The target is a PBECR4 domain-containing protein from Bacillus, possibly a single domain of it.

Target sequence: MMDKDTFANLTSKPSFDQISIQLLQEYYEAYLTPYVFKYDVNLNGKHQTIELKFNRDNFCHLLGITKIAEESKNVPERLVKNYKGNRGYDGIKKGRITKKKLNLLHKSRYKDMKRKMVWFYLVHRLLQSPKAIEYKYQVNQIASVDIIFFDEIQKAFIHLGILKKKGKVPNVYVPSTFLVEPITQNTDGKKFIDGQPIISVTRHEKTLAKK

Starting minibinder: MSEKLRKKLKKLFKSFLKKFEKSDGGNGDKDGDDLIEEFLDKVLAFMDKNGDEDFEEIKEFFQMFMKLVKER

Modelled complex:
Amino acid sequence: MMDKDTFANLTSKPSFDQISIQLLQEYYEAYLTPYVFKYDVNLNGKHQTIELKFNRDNFCHLLGITKIAEESKNVPERLVKNYKGNRGYDGIKKGRITKKKLNLLHKSRYKDMKRKMVWFYLVHRLLQSPKAIEYKYQVNQIASVDIIFFDEIQKAFIHLGILKKKGKVPNVYVPSTFLVEPITQNTDGKKFIDGQPIISVTRHEKTLAKK
Amino acid sequence: MSEKLRKKLKKLFKSFLKKFEKSDGGNGDKDGDDLIEEFLDKVLAFMDKNGDEDFEEIKEFFQMFMKLVKER
């Protein structure tokens, strides 16, 4: 089984059989949760410094694991909490939530998760020098998103939708969605970024998250 | 699905239903949630052990359990 550092340094998309959900949790824990990612953005002609923080309770939603449970006819409503938030994260860490289990729970939504999983190794690289749009015009039924960070990497558009967190600390963002649009002969992969206001973004050196 | 496997699933269902009725599981407490998750895991294990194919009868037993849990 591949380890988290090998996964983070892959030069091409792995096969789905080479990876596990627990591997991606270990990658997320090592490469994303310890840091605050800071960016200068130019939004509507106004400069802002924003902070992006990856919390453990964001992980299951980013991979579409929560949606598998919510839409499964095999998961009672009272158990959906086991597949989201910190409880879902801990369930993955402990091996309670597996690819086999999720496939049996909802085959169609499992395919959506599968796509996200094989491209997930690129998230920390996307954060190094992302392009960005302000998400103003709804495309399909995406969850609430304020800014999409994106780039074209390895013949796909990789997207991280981020959402401004309400609270006392201004300009703190959390990840809300991870989207992949492969480029094929039938699509240029740009459906989530076409027609959206382009914003400039410059990254500061990342810093360790406070406890 | 073999008759032997069907009998095993029926016994599993009855066993968990008895445990669920003994617990205060109808209100979403920890013991009830753990029992439902444990039953789900056992059903999925049976589906996995019978190859990569899903059986409609395995799904029927699981759906029956889900209806009883929902009523509680």

All structures and effects on binding here are predictions from computer-modelled interfaces, not measurements.

The first step changes the binder's Glu37 to Trp and Leu40 to Ala in helix 2, and Val69 to Gly in helix 3. Glu37 touches the target's Leu79, hydrogen-bonds to Asn82 and Tyr83, and pairs with Arg96 and Lys101. Leu40 rests against target Lys101 and Leu105, while Val69 only grazes Arg78. The variant ranks worse, with no reliable binding pose, and is dropped. Losing both a charged anchor and hydrophobic bulk is a plausible cause, though the replacements cannot be separated.

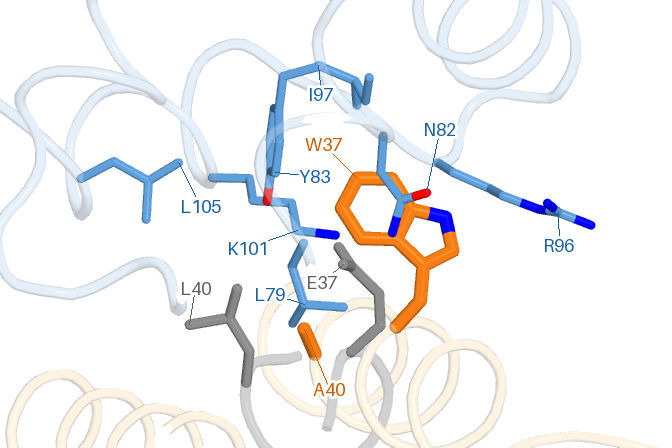
Glu37 to Trp and Leu40 to Ala near target Tyr83, Arg96, Lys101 and Leu105, with old side chains gray, new ones orange and target residues blue. Dashes in these pictures mark polar contacts in a single prediction; the description keeps to bonds found in a majority of the models.

Next comes Gly26 to Asn, in a binder loop with no lasting target contact at this position. The ranking is essentially unchanged. Asn finds no partner either, and the starting design stays.

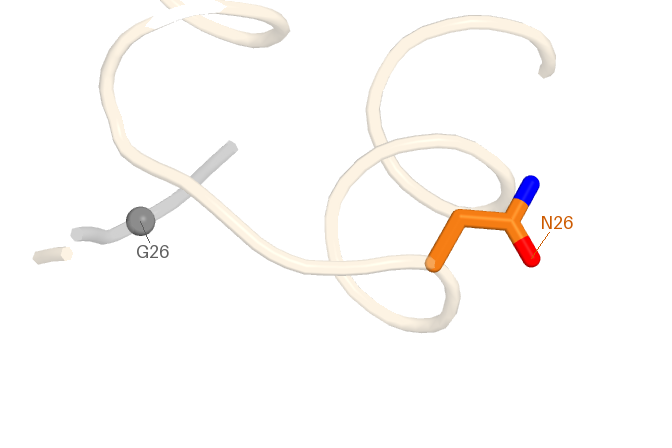
Gly26 to Asn, with the old binder laid onto the new pose and no target residue close enough to draw.

The third step changes Phe39 to Leu in helix 2, and Lys59 to Arg and Gln63 to Thr in helix 3. None of the old residues steadily touches the target. This variant ranks far better and becomes the best design so far. The pose shifts: Arg59 hydrogen-bonds to target Asn103, including its backbone, and lies against Leu104 and Lys107, while Thr63 touches Lys73 and hydrogen-bonds to Asn74. Leu39 stays off the interface. Fuller engagement of helix 3 probably explains the gain, but no single replacement can claim it.

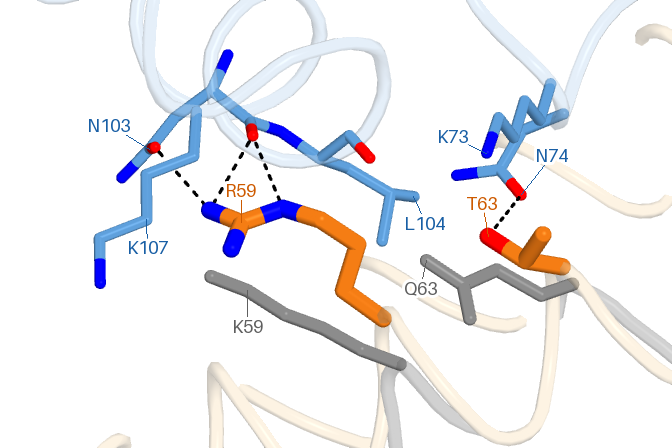
Lys59 to Arg and Gln63 to Thr near target Lys73, Asn74, Asn103, Leu104 and Lys107, with the old binder laid onto the new pose.

On that background come Leu44 to Met, Phe55 to Tyr and Arg59 to Gln. Leu44 contacts the target's Lys100, Lys101 and Leu104, Phe55 covers Lys100, Asn103 and Leu104, and Arg59 bonds to Asn103. The combination underperforms in silico and is set aside. The binder moves again, and all three new side chains reach target Asn74. Their new contacts apparently do not make up for leaving Lys100 and Asn103.

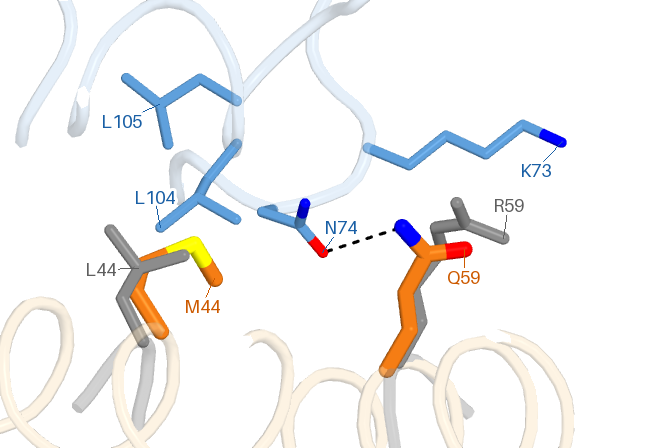
Arg59 to Gln and Leu44 to Met near target Lys73, Asn74, Leu104 and Leu105, with the old binder laid onto the new pose.

Asp33 to Leu alters a helix 2 residue that forms a salt bridge with target Arg78 and touches Leu79. The result ranks far worse, so Asp stays. Leu fits against the target's Pro76, Arg78 and Leu79, but cannot pair with the arginine's charge. This suggests that charge matters more here than added hydrophobic contact.

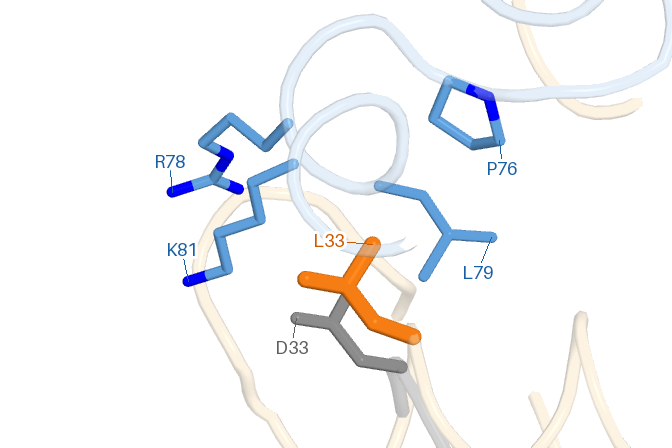
Asp33 to Leu beside target Pro76, Arg78, Leu79 and Lys81.

Leu44 to Met is now tried alone, at the binder position facing target Lys100, Lys101 and Leu104. It underperforms the best design so far and is discarded. Met touches the same residues, so the contacts do not explain the loss; a longer, more flexible side chain may simply fit less well.

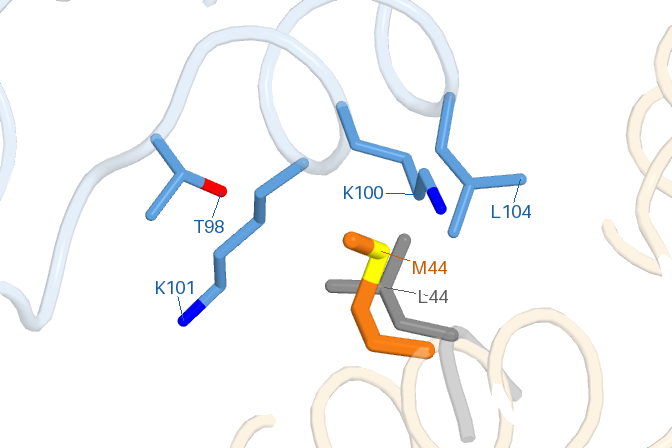
Leu44 to Met near target Thr98, Lys100, Lys101 and Leu104.

Phe55 to Asn removes the helix 3 ring lying on target Lys100, Asn103 and Leu104. The design ranks about level, and Phe is retained. Asn makes no steady contact, and the binder gives up some other links to Lys100 and Asn103 while gaining contacts with target Val75 and Tyr83. The ring seems dispensable despite its place in the interface.

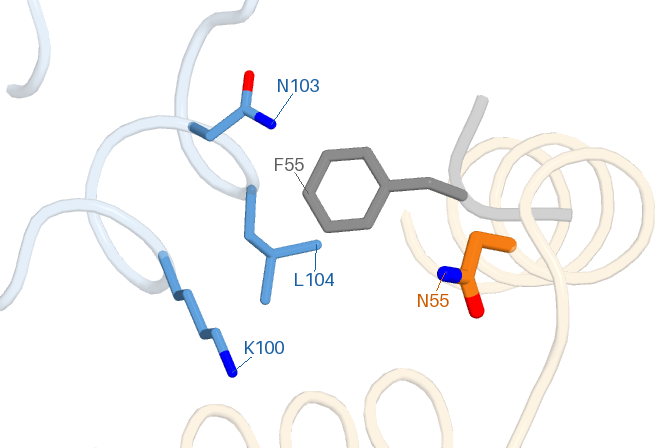
Phe55 to Asn near target Lys100, Asn103 and Leu104.

Further along helix 3, Met66 to Val shortens a residue touching Asn74 and Pro76 in the target's loop. This ranks better and is carried forward. Val keeps only Asn74, while the binder's Asp33 now reaches target Pro76 and its Leu40 reaches Leu104. Although Glu37 loses some polar contacts, the compact side chain may let the helices settle more comfortably.

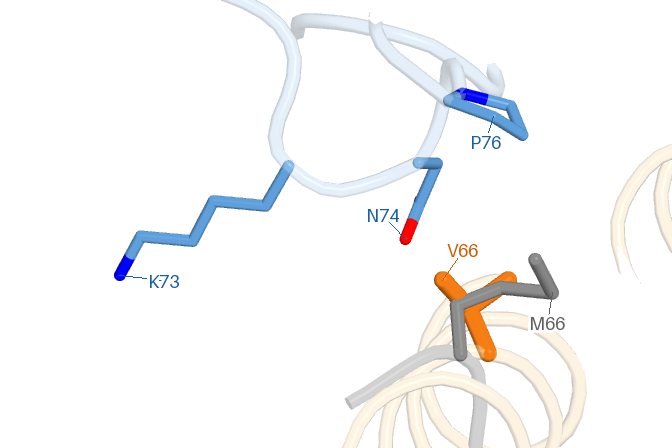
Met66 to Val beside target Lys73, Asn74 and Pro76.

The next step changes Lys30 to Asn, Leu40 to Ile and Leu44 to Val, all in helix 2. Lys30 just brushes target Arg78, while both leucines contact Lys101 and Leu104, and Leu44 also Lys100. The variant outperforms its parent in silico and is the new best design so far. Asn30 hydrogen-bonds to Arg78, Ile40 sits against Lys101 and Leu105, and Val44 against Lys100 and Lys101. The binder's Val43 and Phe62 take over target Leu104, and Glu37 regains its salt bridge to Lys101. Removing a positive charge near an arginine and refitting the hydrophobic face could both contribute.

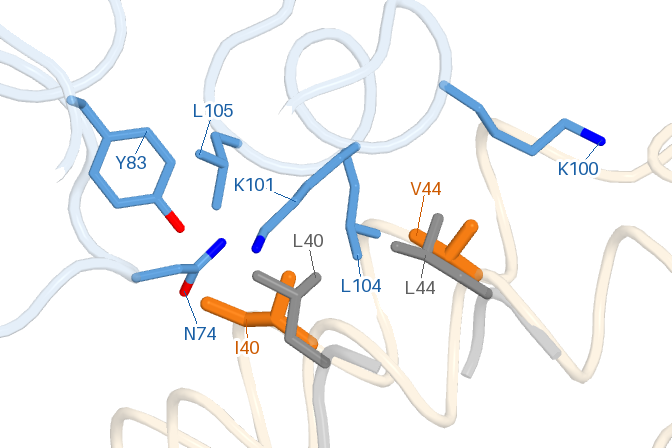
Leu40 to Ile and Leu44 to Val near target Tyr83, Lys100, Lys101, Leu104 and Leu105.

Ile40 to Val, Val44 to Ile and Met47 to Glu follow, along the binder face that meets target Lys100, Lys101 and Leu105. Met47 lies against Lys100. Together they rank far worse and are dropped. No dependable pose emerges, so the cause is uncertain, but this face may be sensitive to redistributed bulk or an added charge.

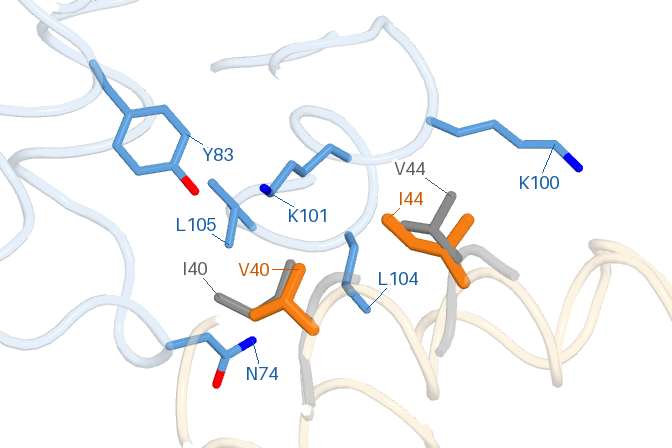
Ile40 to Val and Val44 to Ile near target Lys100, Lys101, Leu104 and Leu105.

Ile58 to Ser changes a helix 3 residue with no regular target contact. The design falls to a far worse rank, and Ile stays. Ser only skims target Leu104, while the binder's Met47 loses Lys100 and Asn30 loses a backbone hydrogen bond with Arg78. Such scattered effects suggest that Ile58 helps hold the binder's helices in place.

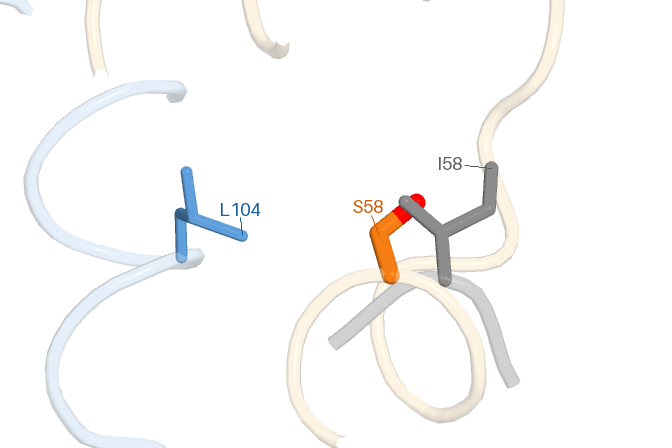
Ile58 to Ser near target Leu104.

The following step combines Phe16 to Ser in helix 1, Asn30 to Asp, and Met64 to Gly in helix 3. Only Asn30 engages the target, at Arg78. The variant ranks worse and is not kept. Asp30 forms a salt bridge with Arg78, but the binder's Glu37 loses its bonds to target Tyr83 and Lys101. Removing two large hydrophobic side chains may loosen the fold, so Asp30 cannot be judged separately.

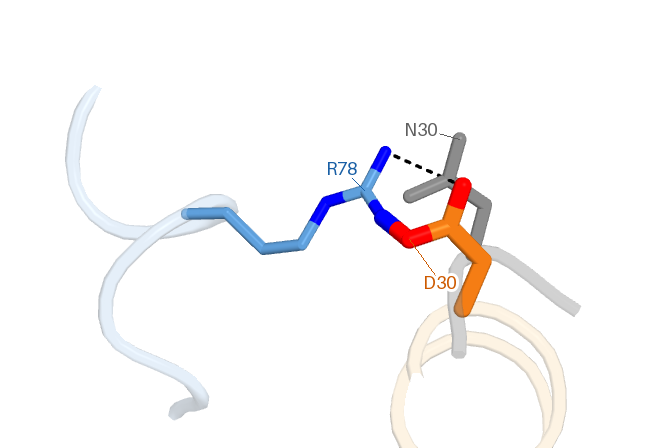
Asn30 to Asp beside target Arg78.

Asn30 to Asp then appears with Asp33 to Phe and Asp34 to Glu. All three old residues engage target Arg78, the aspartates through salt bridges, and Asp33 also touches Pro76. This set ranks far worse and is discarded. Asp30 pairs with Arg78, Phe33 lies on Pro76, Arg78 and Leu79, and Glu34 loses contact. As with Leu33, hydrophobic packing seems a poor substitute for the aspartate, though the other replacements may share responsibility.

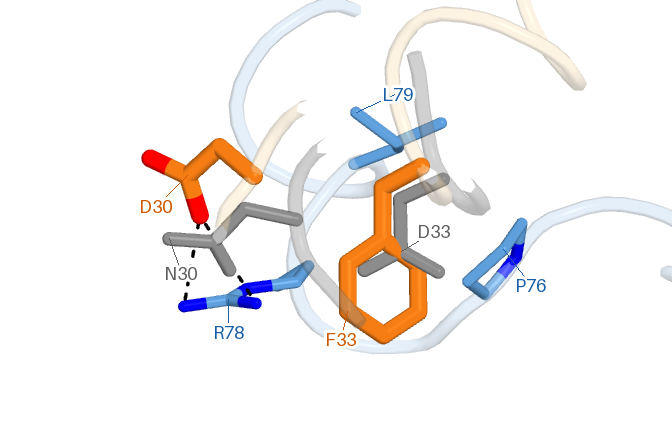
Asp33 to Phe and Asn30 to Asp near target Pro76, Arg78 and Leu79.

In helix 3, the next replacements are Glu56 to Asp, Phe62 to Leu and Lys70 to Arg. Glu56 pairs with target Lys107, Phe62 touches Asn74 and Leu104, and Lys70 hydrogen-bonds to the backbone of Lys73. The ranking hardly moves, so the best design so far stands. Asp56 keeps the salt bridge, Leu62 keeps Leu104, and Arg70 merely grazes Pro76. Preserving charge and hydrophobic character appears sufficient here.

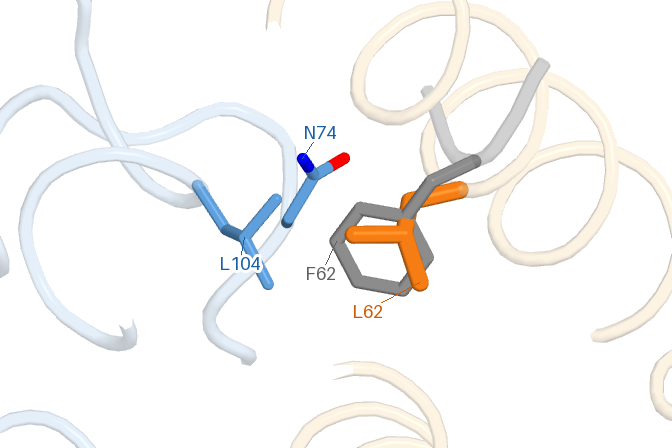
Phe62 to Leu near target Asn74 and Leu104.

Asp41 to Asn, Glu56 to Leu and Lys70 to Tyr alter the binder's partners for target Lys101, Lys107 and the Lys73 backbone, respectively. The variant underperforms by a wide margin and is dropped. No trustworthy pose is predicted. Removing acids that face target lysines is a likely cause, although Tyr70 could also interfere.

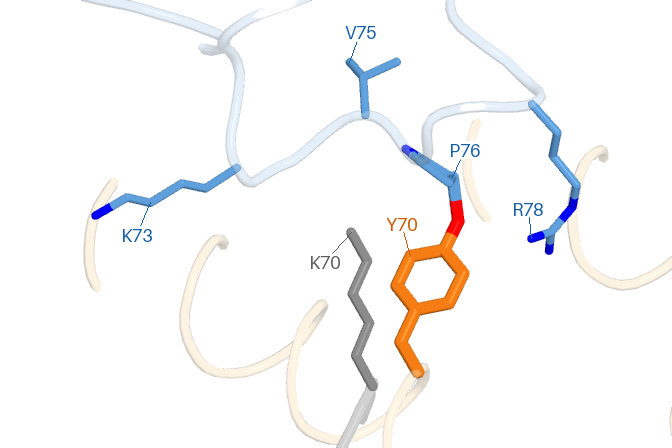
Lys70 to Tyr near target Lys73, Val75, Pro76 and Arg78.

Another step makes Asp34 to Phe, Ile36 to Thr and Phe62 to Tyr. Asp34 pairs with target Arg78, Ile36 rests on Pro76, and Phe62 on Asn74 and Leu104. It ranks worse and is left behind. Tyr62 adds a hydrogen bond to the Asn74 backbone, but Phe34 has no steady partner, Thr36 leaves Pro76, and the binder's Asn30 lets go of Arg78. The disruption around that arginine probably outweighs the new bond.

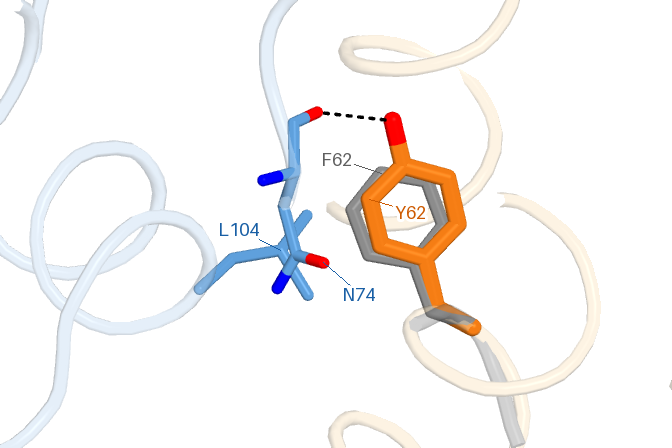
Phe62 to Tyr near target Asn74 and Leu104.

Asn50 to His changes a helix 2 residue that makes no sustained contact with the target. The design underperforms in silico, and Asn is kept. His makes none either, so the contacts leave this result unexplained.

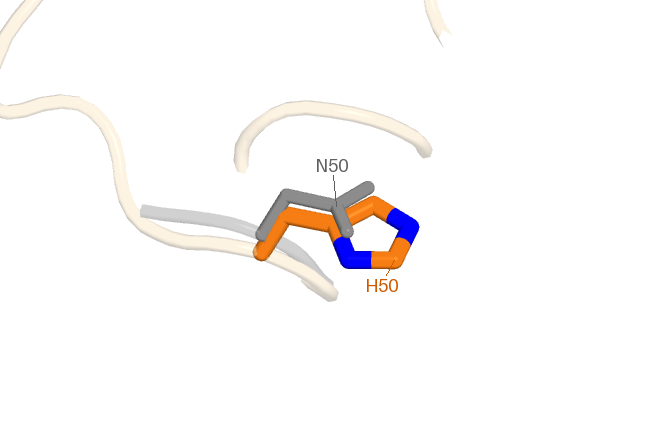
Asn50 to His, with no target residue close enough to draw.

Then come Asp41 to Glu, Asp52 to Met and Val66 to Trp. Asp41 pairs with target Lys101, Asp52 in the binder's loop pairs with Lys100, and Val66 touches Asn74. The combination ranks worse and is not adopted. Glu41 loses its partner despite keeping the charge, Met52 scarcely reaches Lys100, and Trp66 lies on Pro76 instead of Asn74. The lost salt bridges and the added bulk may each contribute.

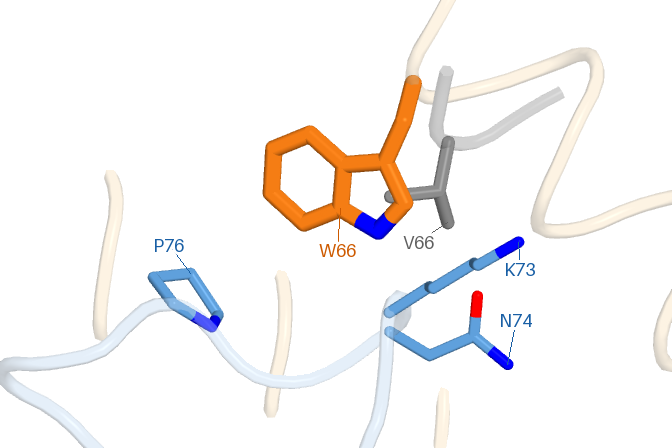
Val66 to Trp near target Lys73, Asn74 and Pro76.

The best design overall carries Lys30 to Asn, Phe39 to Leu, Leu40 to Ile, Leu44 to Val, Lys59 to Arg, Gln63 to Thr and Met66 to Val. It ranks far better than the start, and its interface is predicted with confidence.

Final sequence: MSEKLRKKLKKLFKSFLKKFEKSDGGNGDNDGDDLIEELIDKVVAFMDKNGDEDFEEIREFFTMFVKLVKER

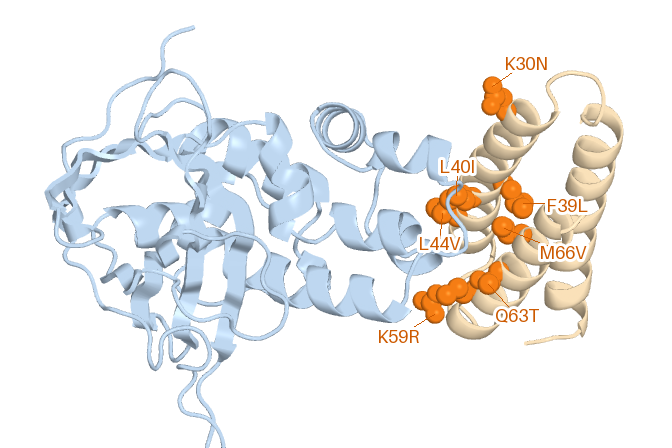
The whole final complex, with the target pale blue, the binder pale orange and side chains that differ from the start as orange spheres.

Against this target, the predictions favor acidic side chains facing its positive charges. The binder's Asp33 and Asp34 meet target Arg78, helped by Asn30; Glu37 and Asp41 meet Lys101; Asp48 and Asp52 meet Lys100; and an acid at 56 meets Lys107. Asp33 has the most direct support, since most others changed only in groups and Asp48 was never varied.

Among these charges, the models favor moderate hydrophobic side chains: binder Ile36 on target Pro76, Ile40 and Val44 along Lys100, Lys101 and Leu105, and Val43 and Phe62 on Leu104. On helix 3 they favor Arg59 bonding to target Asn103, with Thr63 and a compact Val66 at Asn74, while the ring at 55 appears optional. They disfavor trading the acids for hydrophobic residues, placing Met at 44, and putting a small polar residue in place of Ile58, which seems to support the interface from behind.